Target, a bacterial histone deacetylase domain-containing protein: MRRIGFPWSEHLLTRTLHSVAGTELAARKAFEHGIALHISGGYHHAHQDFGSGYCIFNDLVFSARRMINQGLADKVLIIDCDVHQGDGTATMTVGDANIISCSIHCRQNFPARKADSHYDIELEKDAGDDEYLSTLEQILPLLILTHRPDLILYDAGVDVHAEDELGLLQLSLEGIFRRDMSVLRHARDAAIPIACVTGGGYCKDPLQLTLRHSQLFHAAAMLYR

Starting minibinder, 63 residues: MTLREKRVATLRETAEKLMKIADKYGDGGERFLALVLLQLAKISEETGVIIKVFEEYIVVTIE

The site had two adjoining parts. The binder's second helix lay against a helical target surface running from P206 to H218, with binder V36, L40 and I43 gathered around target F217. The binder's second strand paired with the target backbone, I58 hydrogen-bonding to target I39 and V60 to target L37, while binder F54, Y57 and V59 faced the target helix bearing L25. Every structure and outcome described here was computed rather than measured.

## Step 1: V36->F

V36->F, in the second helix, scored below the starting design. Valine had touched target I39 and F217; phenylalanine also reached T210, H213 and S214. Contacts shifted elsewhere, with binder I62 leaving target Y224, so the ring may have fitted only by displacing the binder. Valine stayed.

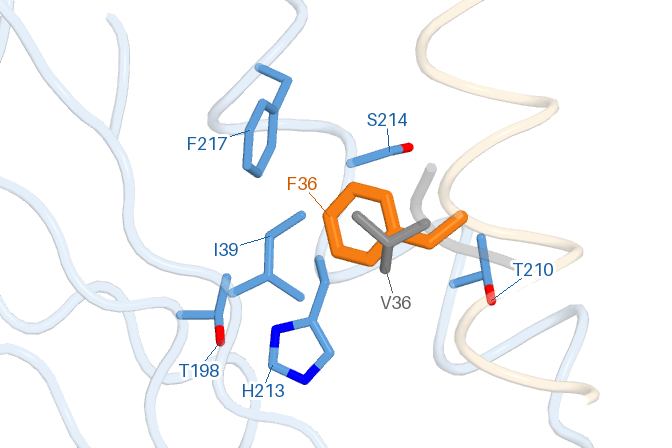
V36->F amid target I39, T210, H213, S214 and F217, with the old side chain gray, the new one orange and target residues blue. In every panel, a dashed line is a polar contact in that particular model; the text follows the consensus of the predictions, so the two can differ.

## Step 2: F54->D

F54->D, in the first strand, was strongly favored by the calculation and gave the new working design. Phenylalanine had rested against target L25 and K29, whereas aspartate touched only L25. A carboxylate plausibly suited the neighborhood of a lysine better than a hydrophobic ring did, although no salt bridge appeared.

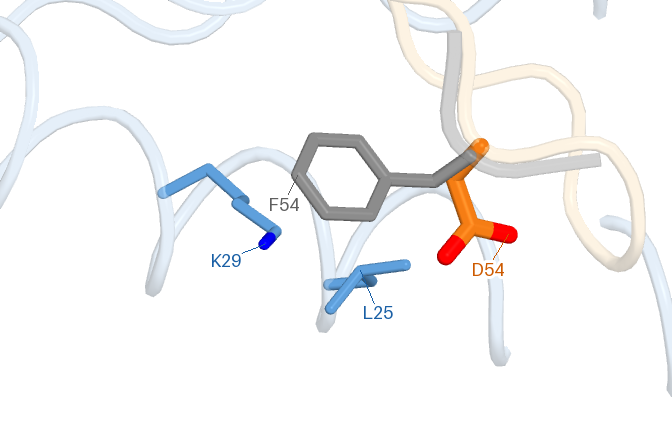
F54->D beside target L25 and K29.

## Step 3: E30->Q

E30->Q left predicted affinity about the same and was not kept. Neither side chain at this second-helix position made lasting contact with the target, so the charge apparently mattered little.

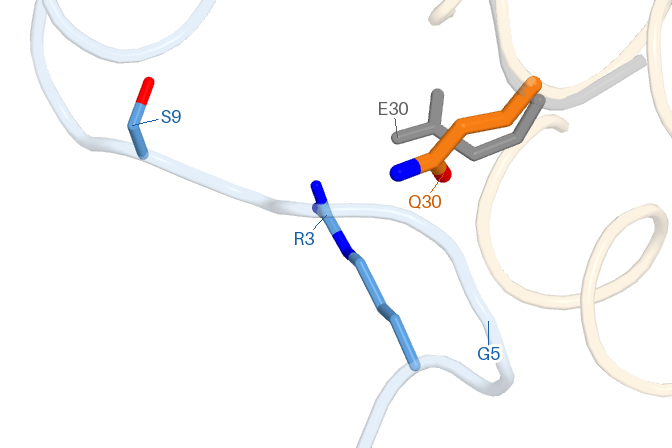
E30->Q with target R3, G5 and S9.

## Step 4: L33->A

L33->A, also in the second helix, was expected to enhance affinity and was carried forward. In the working design leucine had leaned on target W8; alanine only grazed target I39. Several contacts elsewhere disappeared too, so the contacts did not explain the gain.

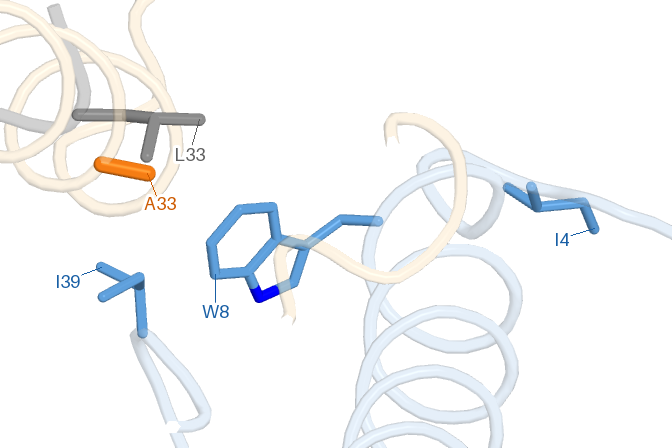
L33->A with target I4, W8 and I39.

## Step 5: Y57->L

Y57->L, in the loop between the strands, scored level with the working design, and tyrosine stayed. Leucine covered the same target residues, H18, A21, G22 and L25, although the backbone hydrogen bond to target H38 was lost. An aliphatic group seemed able to stand in for the ring.

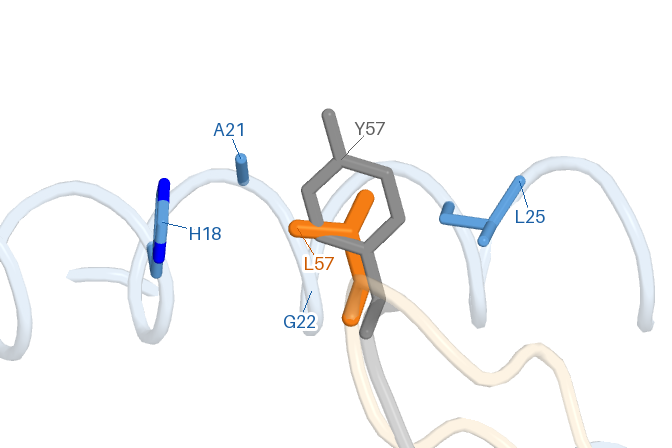
Y57->L against target H18, A21, G22 and L25.

## Step 6: E56->H

With E56->H, in the same loop, the modelled interaction hardly changed in strength. Histidine preserved the backbone hydrogen bond to target H18 and added packing and a further hydrogen bond there. The additions brought no evident benefit, and the mutation was set aside.

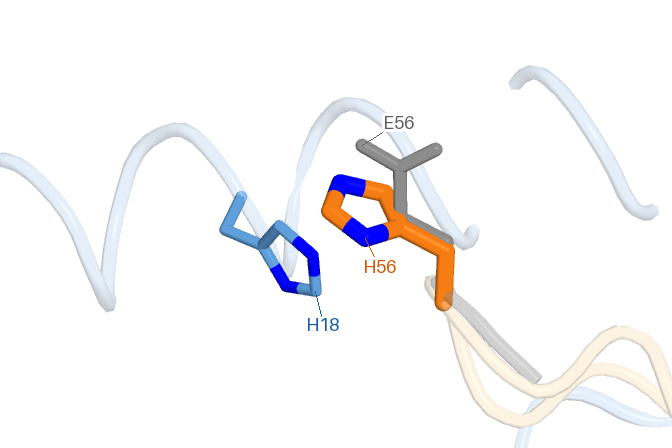
E56->H beside target H18.

## Step 7: D27->Q

The calculation was indifferent to D27->Q, in the loop before the second helix. Aspartate had formed a salt bridge with target R15, which glutamine only brushed. Ion pairs often do little more than repay the cost of shedding water, as may have happened here. Aspartate remained.

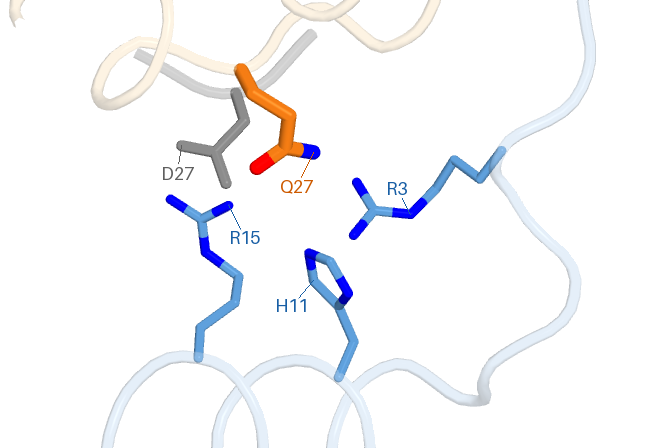
D27->Q with target R3, H11 and R15.

## Step 8: V59->E

V59->E, in the second strand, was expected to reduce affinity sharply and was rejected. Valine had nestled among target G22, L25, A26 and H38. Glutamate kept those neighbors and hydrogen-bonded to H38, but that probably could not offset burying a charge in a largely nonpolar pocket.

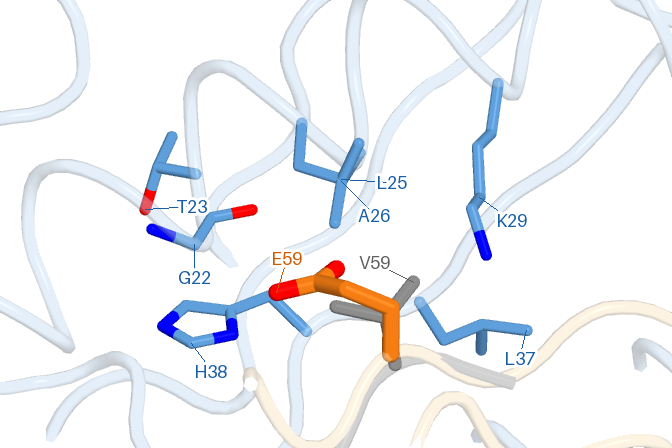
V59->E among target G22, L25, A26 and H38.

## Step 9: L35->N

L35->N, in the second helix, made no appreciable difference to predicted affinity and was not adopted. Leucine had touched target P206 and T210, and asparagine retained only T210. The proline contact therefore appeared dispensable.

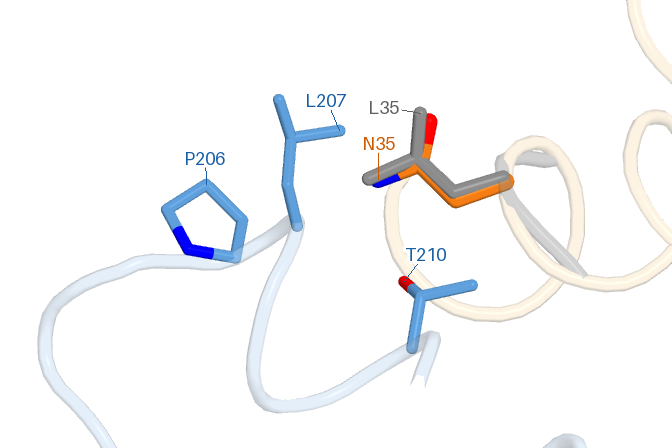
L35->N near target P206, L207 and T210.

## Step 10: Y57->Q

The modelled interaction got weaker with Y57->Q, so tyrosine stayed in the loop. Glutamine still met target A21 and L25 but lost H18, G22 and the backbone hydrogen bond to H38. Because leucine had lost that bond without penalty, poorer nonpolar coverage of the target helix was the likelier cause.

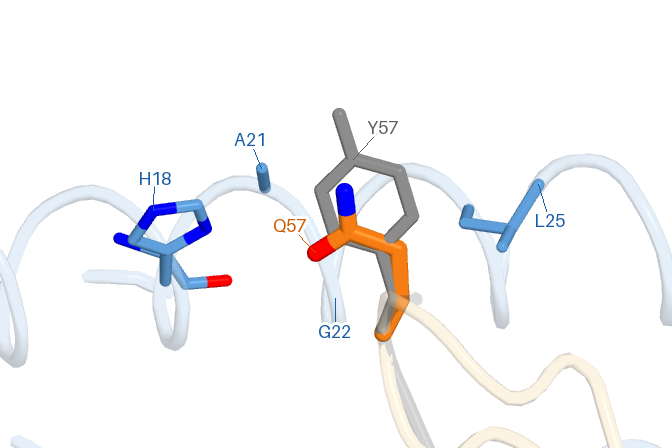
Y57->Q against target H18, A21, G22 and L25.

## Step 11: L40->F

L40->F, in the second helix, scored far below the working design and was dropped. Leucine had contacted target F217; phenylalanine reached target I39 as well, while binder V60 lost its packing against target L37. The larger ring may have crowded the junction between the helix and the paired strand.

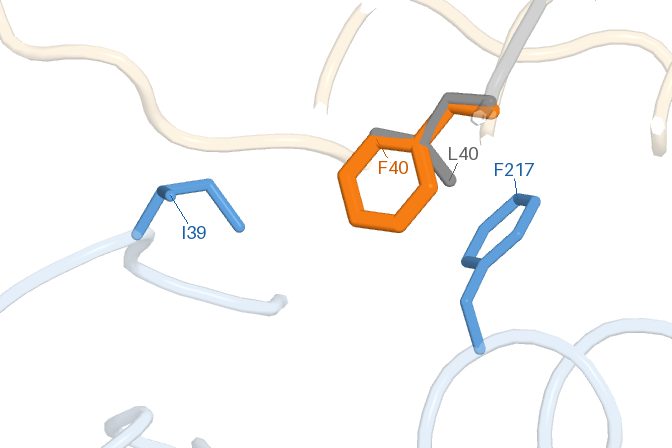
L40->F beside target I39 and F217.

## Step 12: E56->R

E56->R was expected to bind about as well as the working design and was not retained. The loop's hydrogen bond to target H18 survived the charge reversal, consistent with an interaction made through the backbone.

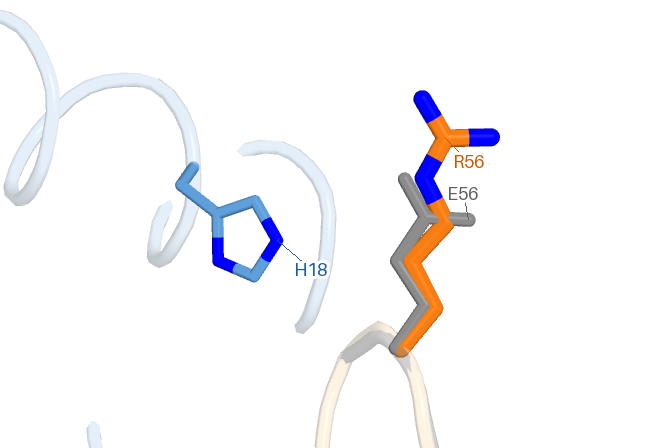
E56->R beside target H18.

## Step 13: D54->F

D54->F, restoring the starting residue in the first strand, was disfavored by the calculation. The ring again touched target K29 in addition to L25. Aspartate stayed, its advantage having held with alanine now at binder position 33.

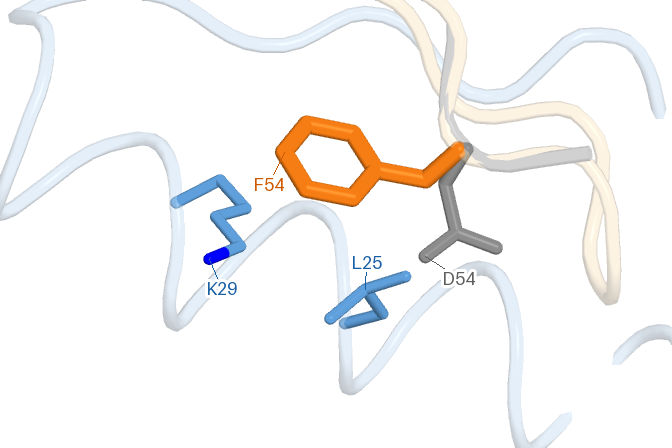
D54->F beside target L25 and K29.

## Step 14: L35->K

L35->K was expected to be a weaker binder and was discarded. Lysine kept leucine's contact with target P206 but lost T210, the reverse of the tolerated asparagine. Either the threonine contact mattered more, or a positive charge was unwelcome on this part of the helix.

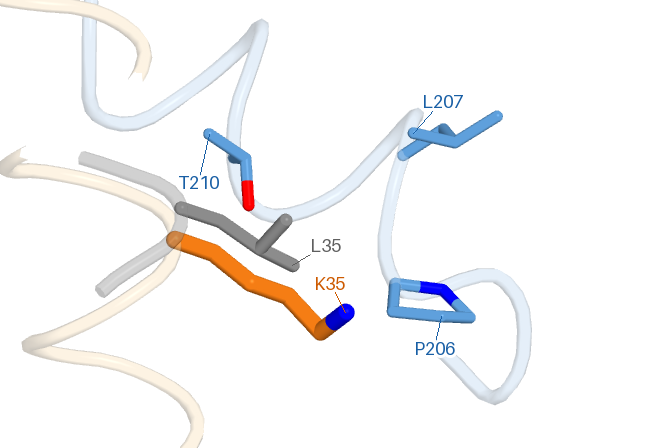
L35->K near target P206, L207 and T210.

## Step 15: D54->L

D54->L made the modelled interaction much weaker, and aspartate remained. Like phenylalanine, leucine added target K29 to the L25 contact; binder E56 also lost its backbone hydrogen bond to target H18. Both hydrophobic residues had now fared worse than aspartate, suggesting a preference for polarity or negative charge.

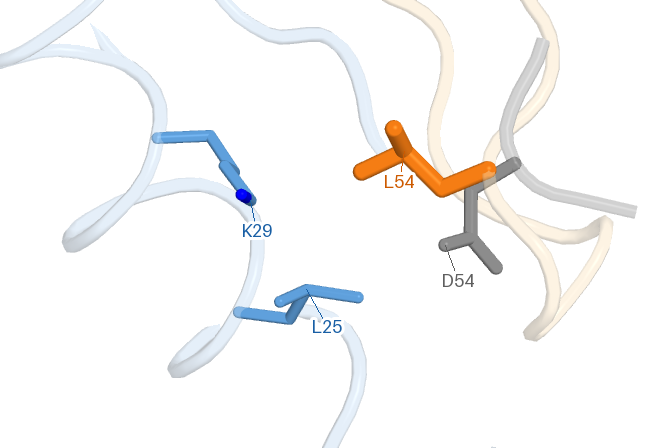
D54->L beside target L25 and K29.

## Step 16: E56->F

E56->F scored on a par with the working design and was left out. The ring lay against target H18, and the backbone hydrogen bond persisted. With acidic, basic and aromatic residues faring alike, this loop side chain seemed to contribute little.

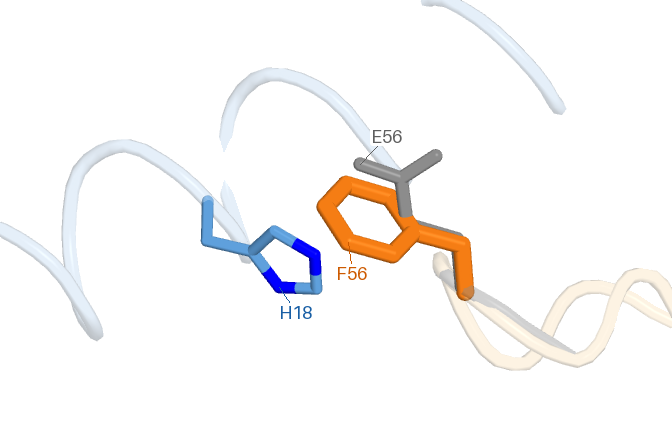
E56->F beside target H18.

## Step 17: V36->S

The calculation favored V36->S, which joined the working design. Serine kept valine's contact with target F217 and gave up target I39, while binder Q39 regained contact with target S214. Given the penalty for phenylalanine here, a smaller side chain may have let the helix settle more comfortably.

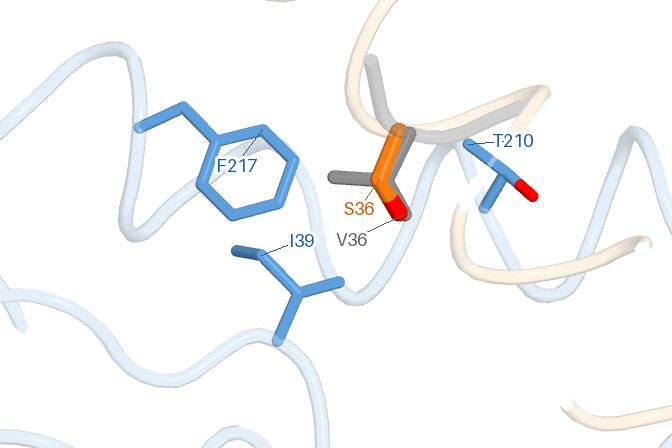
V36->S with target I39, T210 and F217.

## Step 18: V49->K

V49->K, in the loop after the second helix, left predicted affinity essentially unchanged. Valine's packing against target A221 and R225 gave way to hydrogen bonds from lysine to the backbone of target A221 and Y224. The exchange appeared to be even, and valine stayed.

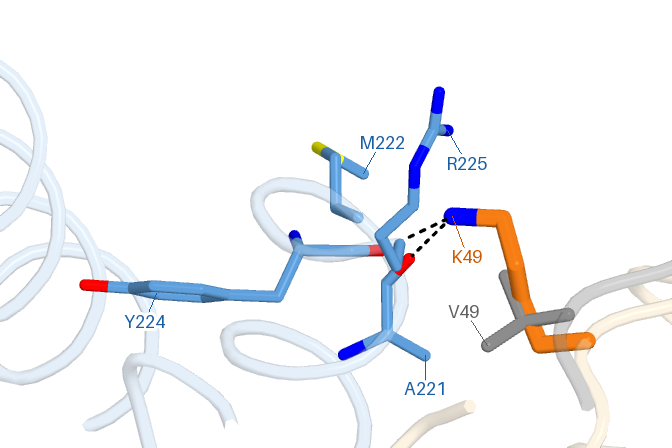
V49->K near target A221, M222, Y224 and R225.

## The resulting design

The best design in the series carried F54->D + L33->A + V36->S. It scored far above the start, and its interface was predicted with confidence.

Final sequence: MTLREKRVATLRETAEKLMKIADKYGDGGERFAALSLLQLAKISEETGVIIKVDEEYIVVTIE

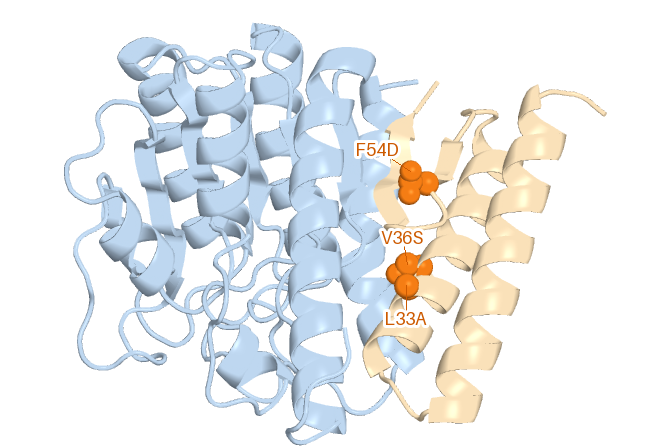
The final complex, with the target pale blue, the binder pale orange and the side chains that differ from the start as orange spheres.

The predictions favored a binder that paired I58 and V60 with the backbone of target I39 and L37, flanked by nonpolar packing. On one side, binder V59 and a tyrosine or leucine at 57 covered the target helix around G22 and L25. On the other, binder L40 and I43 met target F217, and binder F32 met target H213, although positions 32, 43, 58 and 60 were never varied.

Around this core, the calculation preferred small side chains at binder positions 33 and 36 and aspartate at 54. It accepted leucine or asparagine at 35 and tolerated the mutations tried at 27, 30, 49 and 56. It disfavored aromatic bulk at 36 or 40, hydrophobic residues at 54, lysine at 35, glutamine at 57 and glutamate at 59, even where these added contacts with the target.